Design review of a minibinder against UPF0235 protein A2994_01720

The target is the bacterial UPF0235 protein A2994_01720, possibly a single domain of it.

Target sequence: MRFSVRVFPKSKKNAVEKTTEGFRVRVTAAPTDGRANAAVLKLLAAHLGVAKSKLRAVRGATSRDKVIELS

The site centers on a target helix carrying Lys42, Leu43, Ala45, Ala46 and His47, followed by a loop through Gly49 that leads to Lys52. An 83-residue minibinder meets it mainly with its fourth and fifth helices.

Starting design: SRRRELMREMEAFLRKQLSGPERAKLSAAEIALFEIVLKLAEQGNVEEIRRRLAEFVQNNPNHSDAMDQLAIMVFEIEDAEEQ

Folding the sequences together gives this model.
């Protein structure tokens, strides 16, 4: 299944907020070092109770607006 | 070791959640789970901790932010090399 994620990098804390169409995800990592993408997937996996390998970005790999697939 | 340091951090986090002002933000079910996880952490049973957390969050989609933080700490412990 697929859902939308809006990412807020350089936040003061890691947080997940459920929205109608997906999630808003705050991460402390900077957007430009690739670690923000990994941090987003880890935080979502934790929030959903699934293995990290079950999530991947299928759209928006370099964008704050992403489509994530849960396999 | 790195793994032991992370385990101590998780235990400290759990004790702070259970004994501090943040306790009011936890449901009764979350409090019960945190107490179980603390005992499992003292036994070093990270695999069981992960299993219980995954099951809990799947059955409780509106769980607290503290639950998310705990689950991240468990991922970090599992990623650390055993020494």
């Amino acid at each position: 299944m697929r859902f939308s994620v809006r990412v807020f990098p350089k936040s003061k804390k890691n947080a997940v907020e459920k929205t109608t169409e997906g999630f808003r995800v705050r991460v402390t990592a900077a957007p430009t070092d690739g670690r923000a993408n990994a941090a987003v997937l880890k935080l979502l996996a934790a929030h959903l109770g699934v293995a990290k390998s079950k999530l991947r970005a299928v759209r928006g790999a370099t964008s704050r607006d992403k489509v994530i697939e849960l396999s | 070791s790195r793994r032991r340091e992370l385990m101590r951090e998780m235990e400290a986090f759990l004790r702070k959640q259970l004994s501090g002002p943040e306790r009011a933000k936890l449901s009764a079910a979350e409090i019960a789970l945190f107490e179980i996880v603390l005992k499992l952490a003292e036994q070093g049973n990270v695999e069981e901790i992960r299993r219980r957390l995954a099951e809990f969050v799947q059955n409780n989609p509106n769980h607290s932010d503290a639950m998310d933080q705990l689950a991240i700490m468990v991922f970090e412990i599992e990623d650390a090399e055993e020494q």

All structures and binding outcomes here come from computation, and none has been measured. Every mutation is in the binder. Each candidate is made from, and compared with, the reference, meaning the best design so far.

(1) p.Gln58Thr is predicted to bind much more weakly. In the reference, Gln58 on helix 4 rests against target Gly49 and hydrogen-bonds to its backbone, whereas the candidate has no reliable placement on the target. Threonine is also polar, but probably too short to reach that backbone.

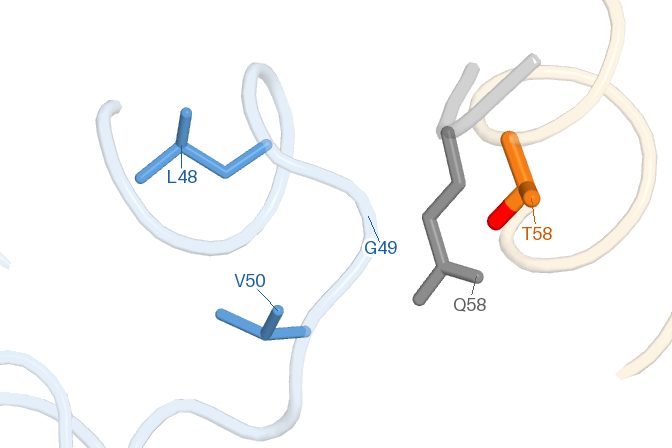
The p.Gln58Thr mutation near target Leu48, Gly49 and Val50, with the old side chain gray, the new one orange and target residues blue. Dashes in these pictures mark polar contacts in a single prediction; the text follows the consensus of the predictions, so the two can differ.

(2) With p.Ala54Val, predicted binding is far weaker. Ala54, one turn earlier on helix 4, also lies against target Gly49, and the valine version yields no dependable complex. Branching close to the backbone may crowd this approach or unsettle the helix.

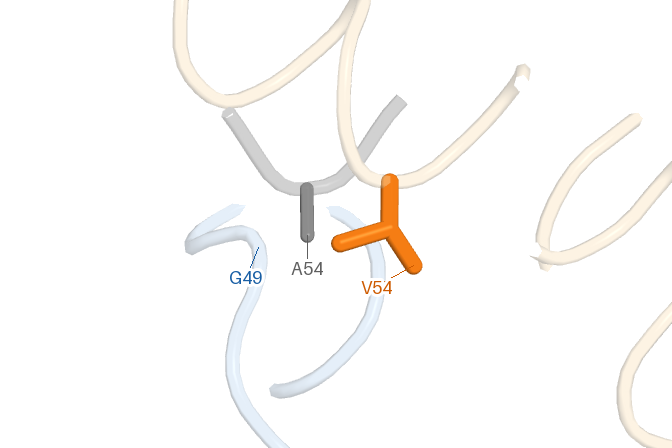
The p.Ala54Val mutation beside target Gly49.

(3) p.Asp68Leu is expected to bind much more weakly. Asp68 on helix 5 touches target His47 and hydrogen-bonds to it. Leucine is similar in shape but cannot make that bond, which may be why the binder no longer docks convincingly.

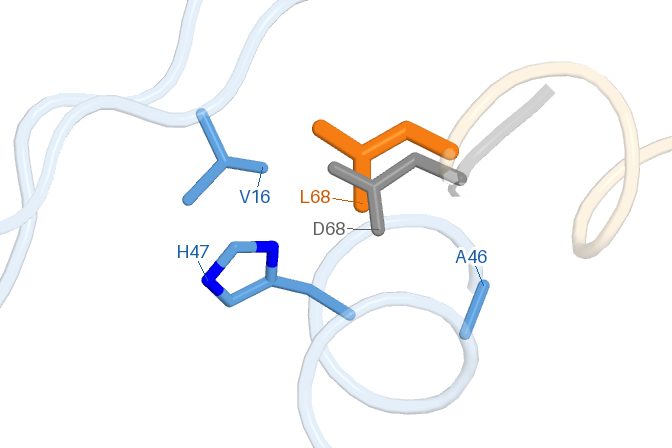
The p.Asp68Leu variant laid onto the reference pose, with target Val16, Ala46 and His47.

(4) For p.Asp68Leu + p.Phe75Tyr, the prediction is again far weaker binding. Phe75 on helix 5 covers target Lys42, Ala45, Ala46 and Lys52 in the reference, but the candidate's position is uncertain. Leu68 alone was enough for such a loss, so little is learned about tyrosine.

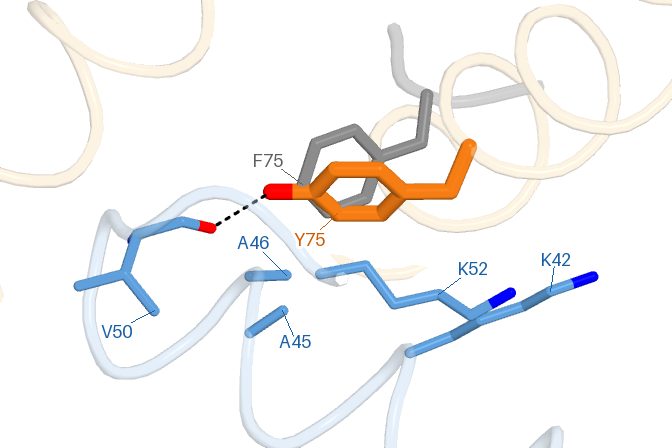
The p.Phe75Tyr mutation among target Lys42, Ala45, Ala46, Val50 and Lys52.

(5) p.His63Phe + p.Asp79Gln is predicted to bind far more weakly, with no settled binding mode. His63, in the loop between helices 4 and 5, leans on target His47, while Asp79 on helix 5 forms a salt bridge with target Lys52. One mutation removes a polar ring and the other a charge, and either could be responsible.

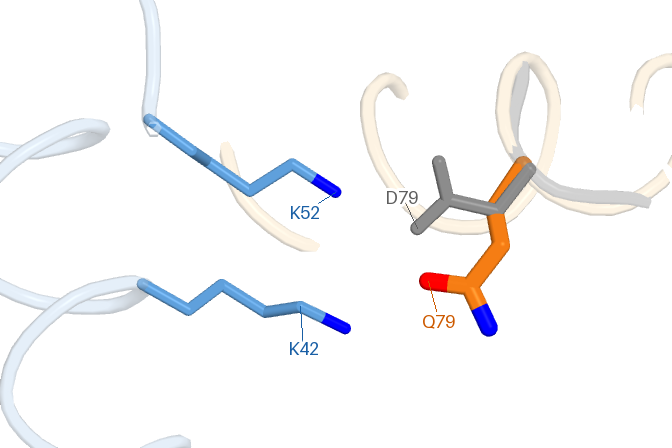
The p.Asp79Gln change laid onto the reference pose, with target Lys42 and Lys52.

(6) Much weaker binding is predicted for p.Asp68Glu + p.Ala71Ser + p.Phe75Trp. These helix 5 positions face the target helix, with Ala71 against its Ala46, and no credible complex remains. Glutamate lengthens the partner of target His47, serine puts a hydroxyl at a nonpolar contact and tryptophan enlarges the ring. Their effects cannot be separated.

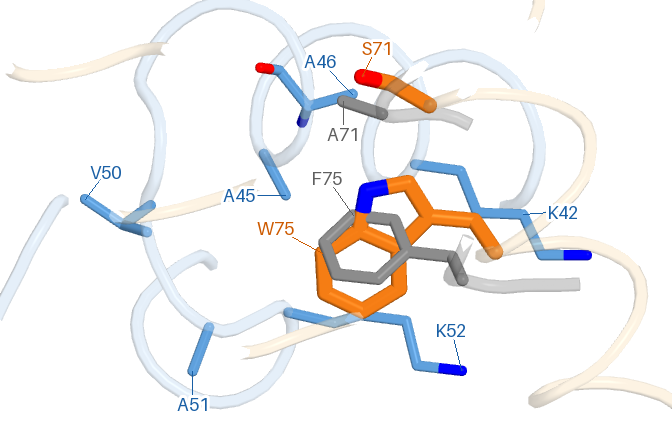
The p.Phe75Trp and p.Ala71Ser mutations with target Lys42, Ala45, Ala46, Val50, Ala51 and Lys52.

(7) p.Gln58Glu + p.Asp68Glu is modelled as binding far more weakly, and its docking is unreliable. Unlike glutamine, charged glutamate cannot donate a hydrogen bond, which could matter at the backbone of target Gly49. At position 68, the extra carbon may carry the acid past target His47. Neither explanation is tested alone.

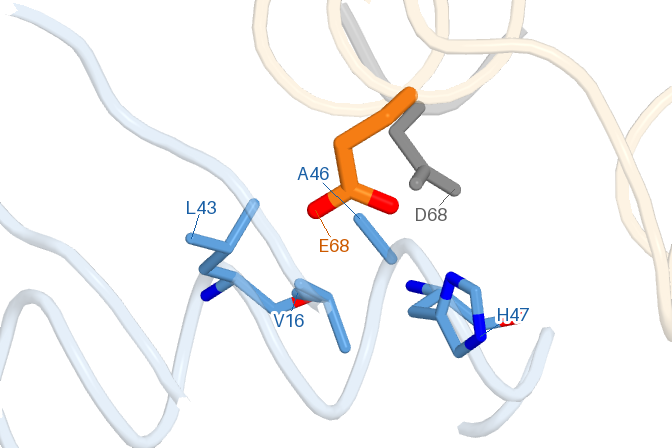
The p.Asp68Glu change laid onto the reference pose, with target Val16, Leu43, Ala46 and His47.

(8) p.Arg50Trp + p.Val57Leu + p.Ile72Val gives much weaker predicted binding. On helix 4, Arg50 has no consistent target contact and Val57 only grazes the target from Ala46 to Gly49. Ile72 on helix 5 sits against target Lys42 and Leu43. With no trustworthy complex to inspect, the cause is open, and the starting design remains the reference.

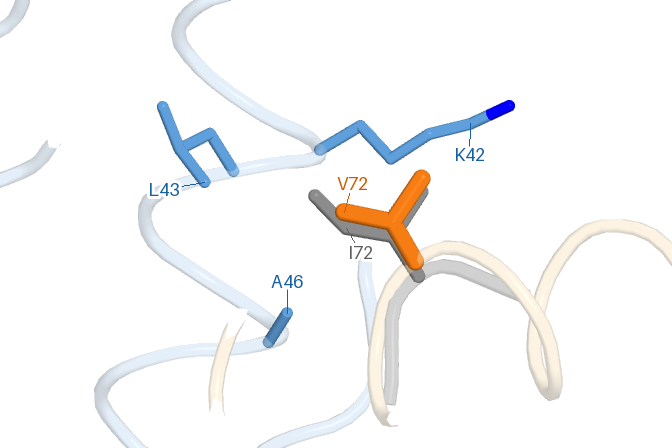
The p.Ile72Val change laid onto the reference pose, with target Lys42, Leu43 and Ala46.

(9) p.Ile72Val alone is predicted to bind much more tightly and becomes the reference. Valine is one carbon smaller and touches the same target residues, Lys42 and Leu43, so the contacts do not explain the gain. The result does point to Trp50, Leu57 or both as the trouble in candidate 8.

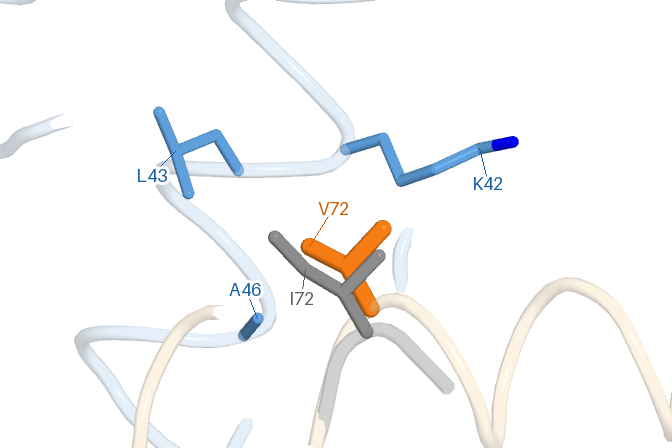
The p.Ile72Val mutation with target Lys42, Leu43 and Ala46.

(10) With p.Asn59Gln + p.Phe75Tyr, the binder is expected to hold far more weakly. Asn59 on helix 4 has no regular target contact, and tyrosine adds just a hydroxyl to the ring over target Ala45 and Ala46. Both changes look mild, yet no convincing complex forms, and the reference contacts do not show why.

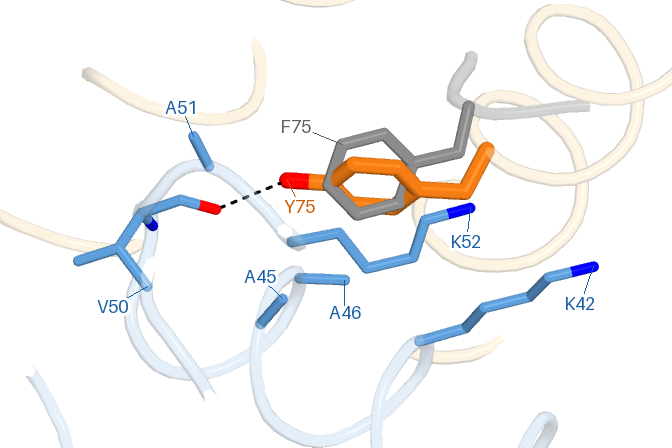
The p.Phe75Tyr mutation with target Lys42, Ala45, Ala46, Val50, Ala51 and Lys52.

(11) p.Ala54Arg + p.Asn62Glu + p.Val72Phe is predicted to bind more tightly, and all three mutations pass into the new reference. Phe72 keeps target Lys42 and Leu43 and extends to Ala39. Arg54 still meets target Gly49, perhaps because its flexible, unbranched stem fits where valine did not. Loop position 62 has no steady contact before or after. Binder Val57 also settles against target Gly49, and binder Glu76 against target Lys42. Broader packing plausibly helps, but no single mutation can be credited.

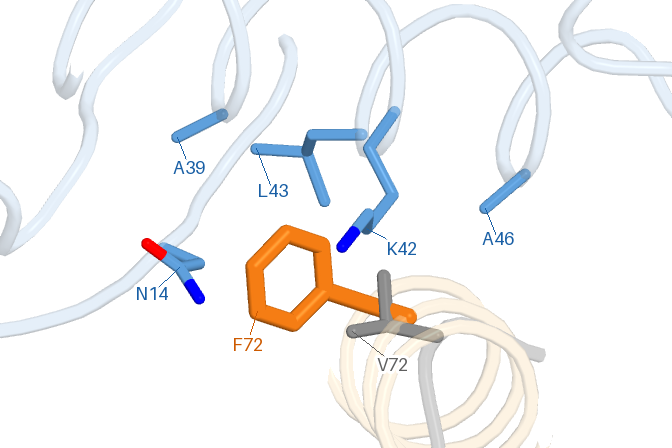
The p.Val72Phe mutation with target Asn14, Ala39, Lys42, Leu43 and Ala46.

(12) Predicted binding becomes much weaker with p.Leu33Glu + p.Phe72Val, which has no well-defined position on the target. Valine gives up the ring that reaches target Ala39, although it served well in candidate 9. Leu33 on helix 3 has no lasting target contact, so a charge there might instead disturb the binder's own fold.

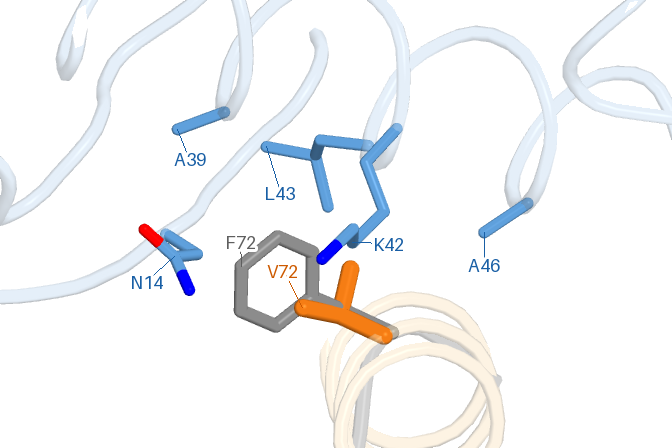
The p.Phe72Val change laid onto the reference pose, with target Asn14, Ala39, Lys42, Leu43 and Ala46.

(13) p.Val57Leu + p.Pro61Ile is predicted to bind far more weakly, without a dependable docking. Val57 now lies against target Leu48 and Gly49, while loop residue Pro61 only brushes target His47. Leucine may crowd the contact, which would also fit candidate 8, or losing proline may loosen the binder loop.

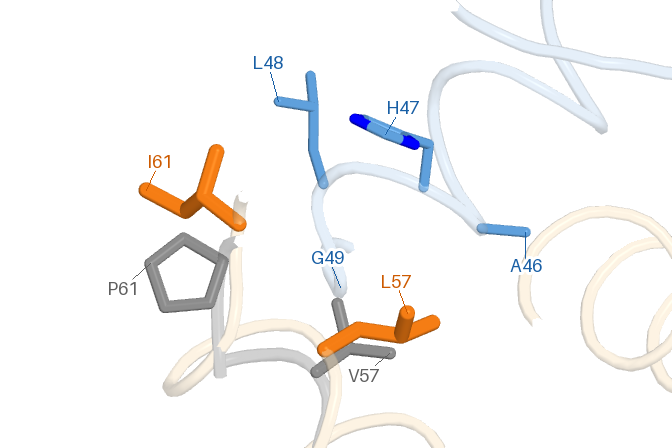
The p.Val57Leu and p.Pro61Ile mutations with target Ala46, His47, Leu48 and Gly49.

(14) For p.Glu76Arg, much weaker binding is expected. Glu76 on helix 5 lies along target Lys42 and forms a salt bridge with it. Arginine replaces that attraction with like charges, a likely reason that no reliable complex is found.

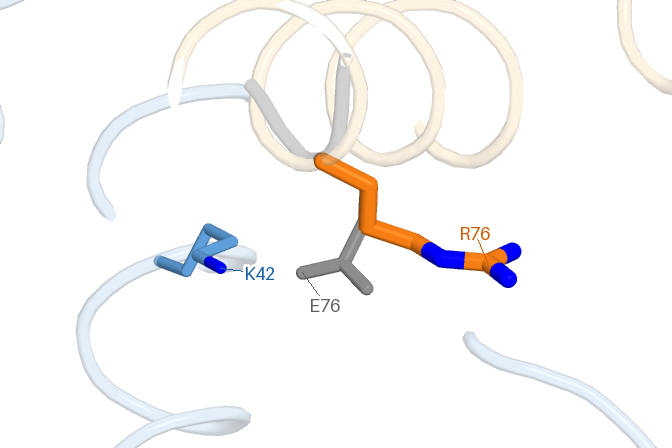
The p.Glu76Arg variant laid onto the reference pose, with target Lys42.

(15) p.Phe72Met + p.Phe75Tyr is predicted to bind much more weakly. Met72 still touches target Ala39, Lys42 and Leu43, and Tyr75 keeps the ring's contacts while adding a hydrogen bond to the backbone of target Val50. Binder Val57 loses its contact with target Gly49. Flexible methionine may pack less firmly than phenylalanine, but the contacts alone do not account for so large a drop.

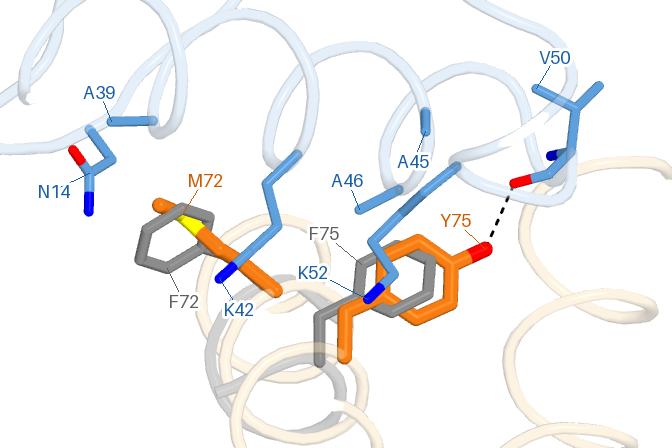
The p.Phe75Tyr and p.Phe72Met mutations with target Asn14, Ala39, Lys42, Ala45, Ala46, Val50 and Lys52.

(16) Tighter binding is predicted for p.Met67Ser + p.Phe75Tyr, which takes over as the reference. Tyr75 again covers target Lys42, Ala45, Ala46 and Lys52 and bonds to the Val50 backbone. Position 67 on helix 5 has no steady target contact as either residue. The new bond may help, but it is also present in candidate 15, as is the loss of binder Val57's contact with target Gly49. The difference between the two lies in keeping Phe72, adding Ser67 or both.

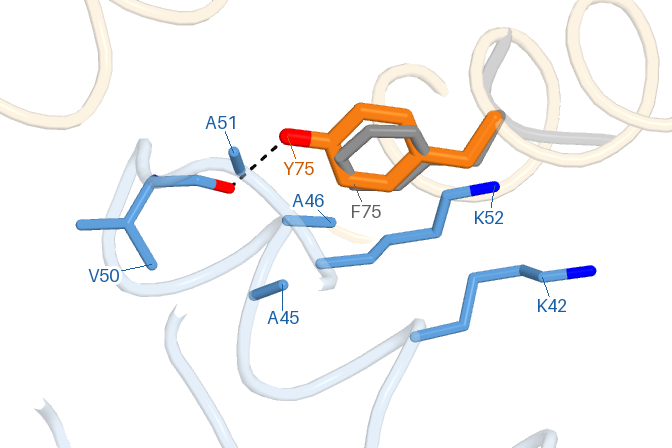
The p.Phe75Tyr mutation with target Lys42, Ala45, Ala46, Val50, Ala51 and Lys52.

(17) p.Phe72Ile is modelled as binding far more weakly. Restoring the starting residue removes the ring from target Ala39, Lys42 and Leu43 and leaves the binder's placement uncertain. Since the smaller valine outperformed isoleucine earlier, shape and surroundings probably matter more here than size alone.

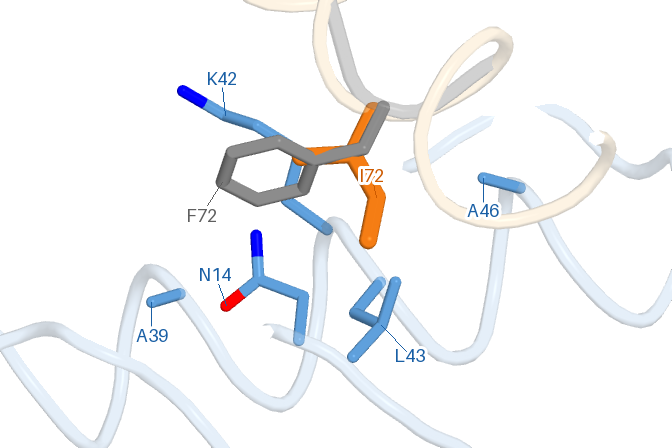
The p.Phe72Ile variant laid onto the reference pose, with target Asn14, Ala39, Lys42, Leu43 and Ala46.

(18) With p.Arg54Tyr + p.Asp68Asn, predicted binding is much weaker and no clear binding mode emerges. Arg54 lies across target Gly49 and Ala51, where a rigid ring may fit poorly. Asparagine keeps the size of Asp68 but drops the charge beside target His47. Either could explain the loss.

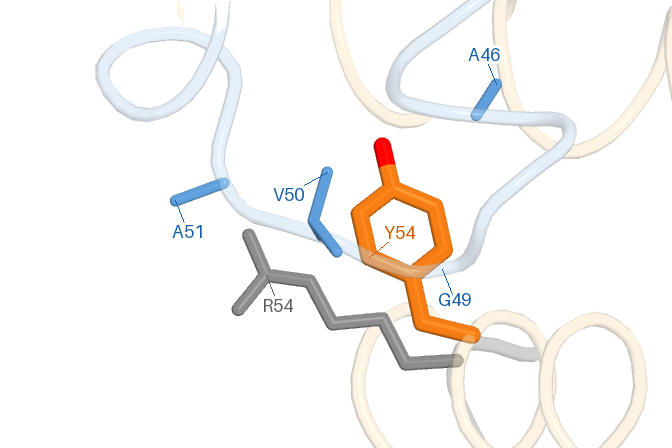
The p.Arg54Tyr change laid onto the reference pose, with target Ala46, Gly49, Val50 and Ala51.

(19) p.His63Phe + p.Asp65Glu is expected to bind far more weakly, with no credible placement. In the reference, His63 hydrogen-bonds to target His47, which phenylalanine cannot do. Asp65 on helix 5 forms a salt bridge with target Lys13 and touches Ala15, and a longer acid may upset that fit. Phe63 also appears in candidate 5, but is never tested alone.

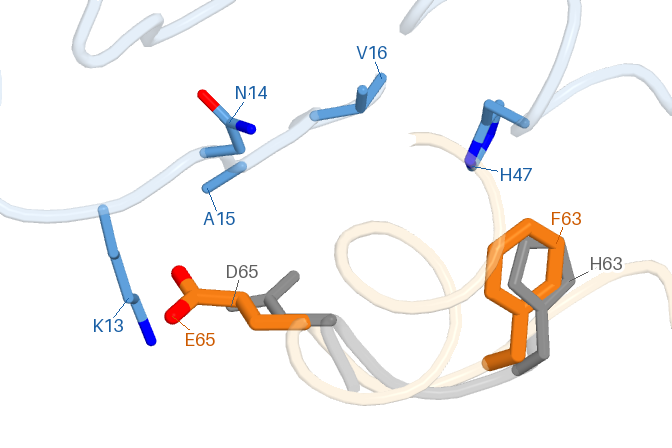
The p.Asp65Glu and p.His63Phe changes laid onto the reference pose, with target Lys13, Asn14, Ala15, Val16 and His47.

The best design is candidate 16, which has a confidently modelled interface and is predicted to bind much more tightly than the start. It carries p.Ala54Arg + p.Asn62Glu + p.Met67Ser + p.Ile72Phe + p.Phe75Tyr.

Final design: SRRRELMREMEAFLRKQLSGPERAKLSAAEIALFEIVLKLAEQGNVEEIRRRLREFVQNNPEHSDASDQLAFMVYEIEDAEEQ

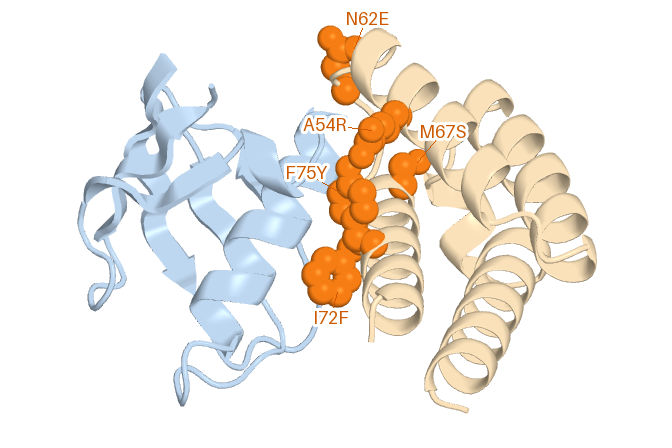
The final complex, with the target pale blue, the binder pale orange and side chains that differ from the start as orange spheres.

Against this target, the predictions favor a nonpolar center on binder helix 5. Small Ala71 meets target Ala46, Phe72 spans target Ala39, Lys42 and Leu43, and Tyr75 covers target Ala45 and Ala46 while reaching the Val50 backbone. Valine at 72 also does well in an earlier background, and tyrosine at 75 succeeds in only one combination.

Around that center, they favor well-placed polar groups. Binder Gln58 bonds to the backbone of target Gly49, with Arg54 alongside, and binder His63 and Asp68 both bond to target His47. Acids answer the target's lysines: Asp65 pairs with Lys13, Glu76 with Lys42, and Asp79 with Lys42 and Lys52. Binder Gln69 adds a hydrogen bond to target Asn14.

The clearest things to avoid, each tested alone, are valine at 54, threonine at 58, leucine at 68, isoleucine in place of Phe72 and arginine at 76. Leucine at 57, phenylalanine at 63, methionine at 72, and glutamate or asparagine at 68 are also suspect, though their poor predictions all come in combination with other mutations.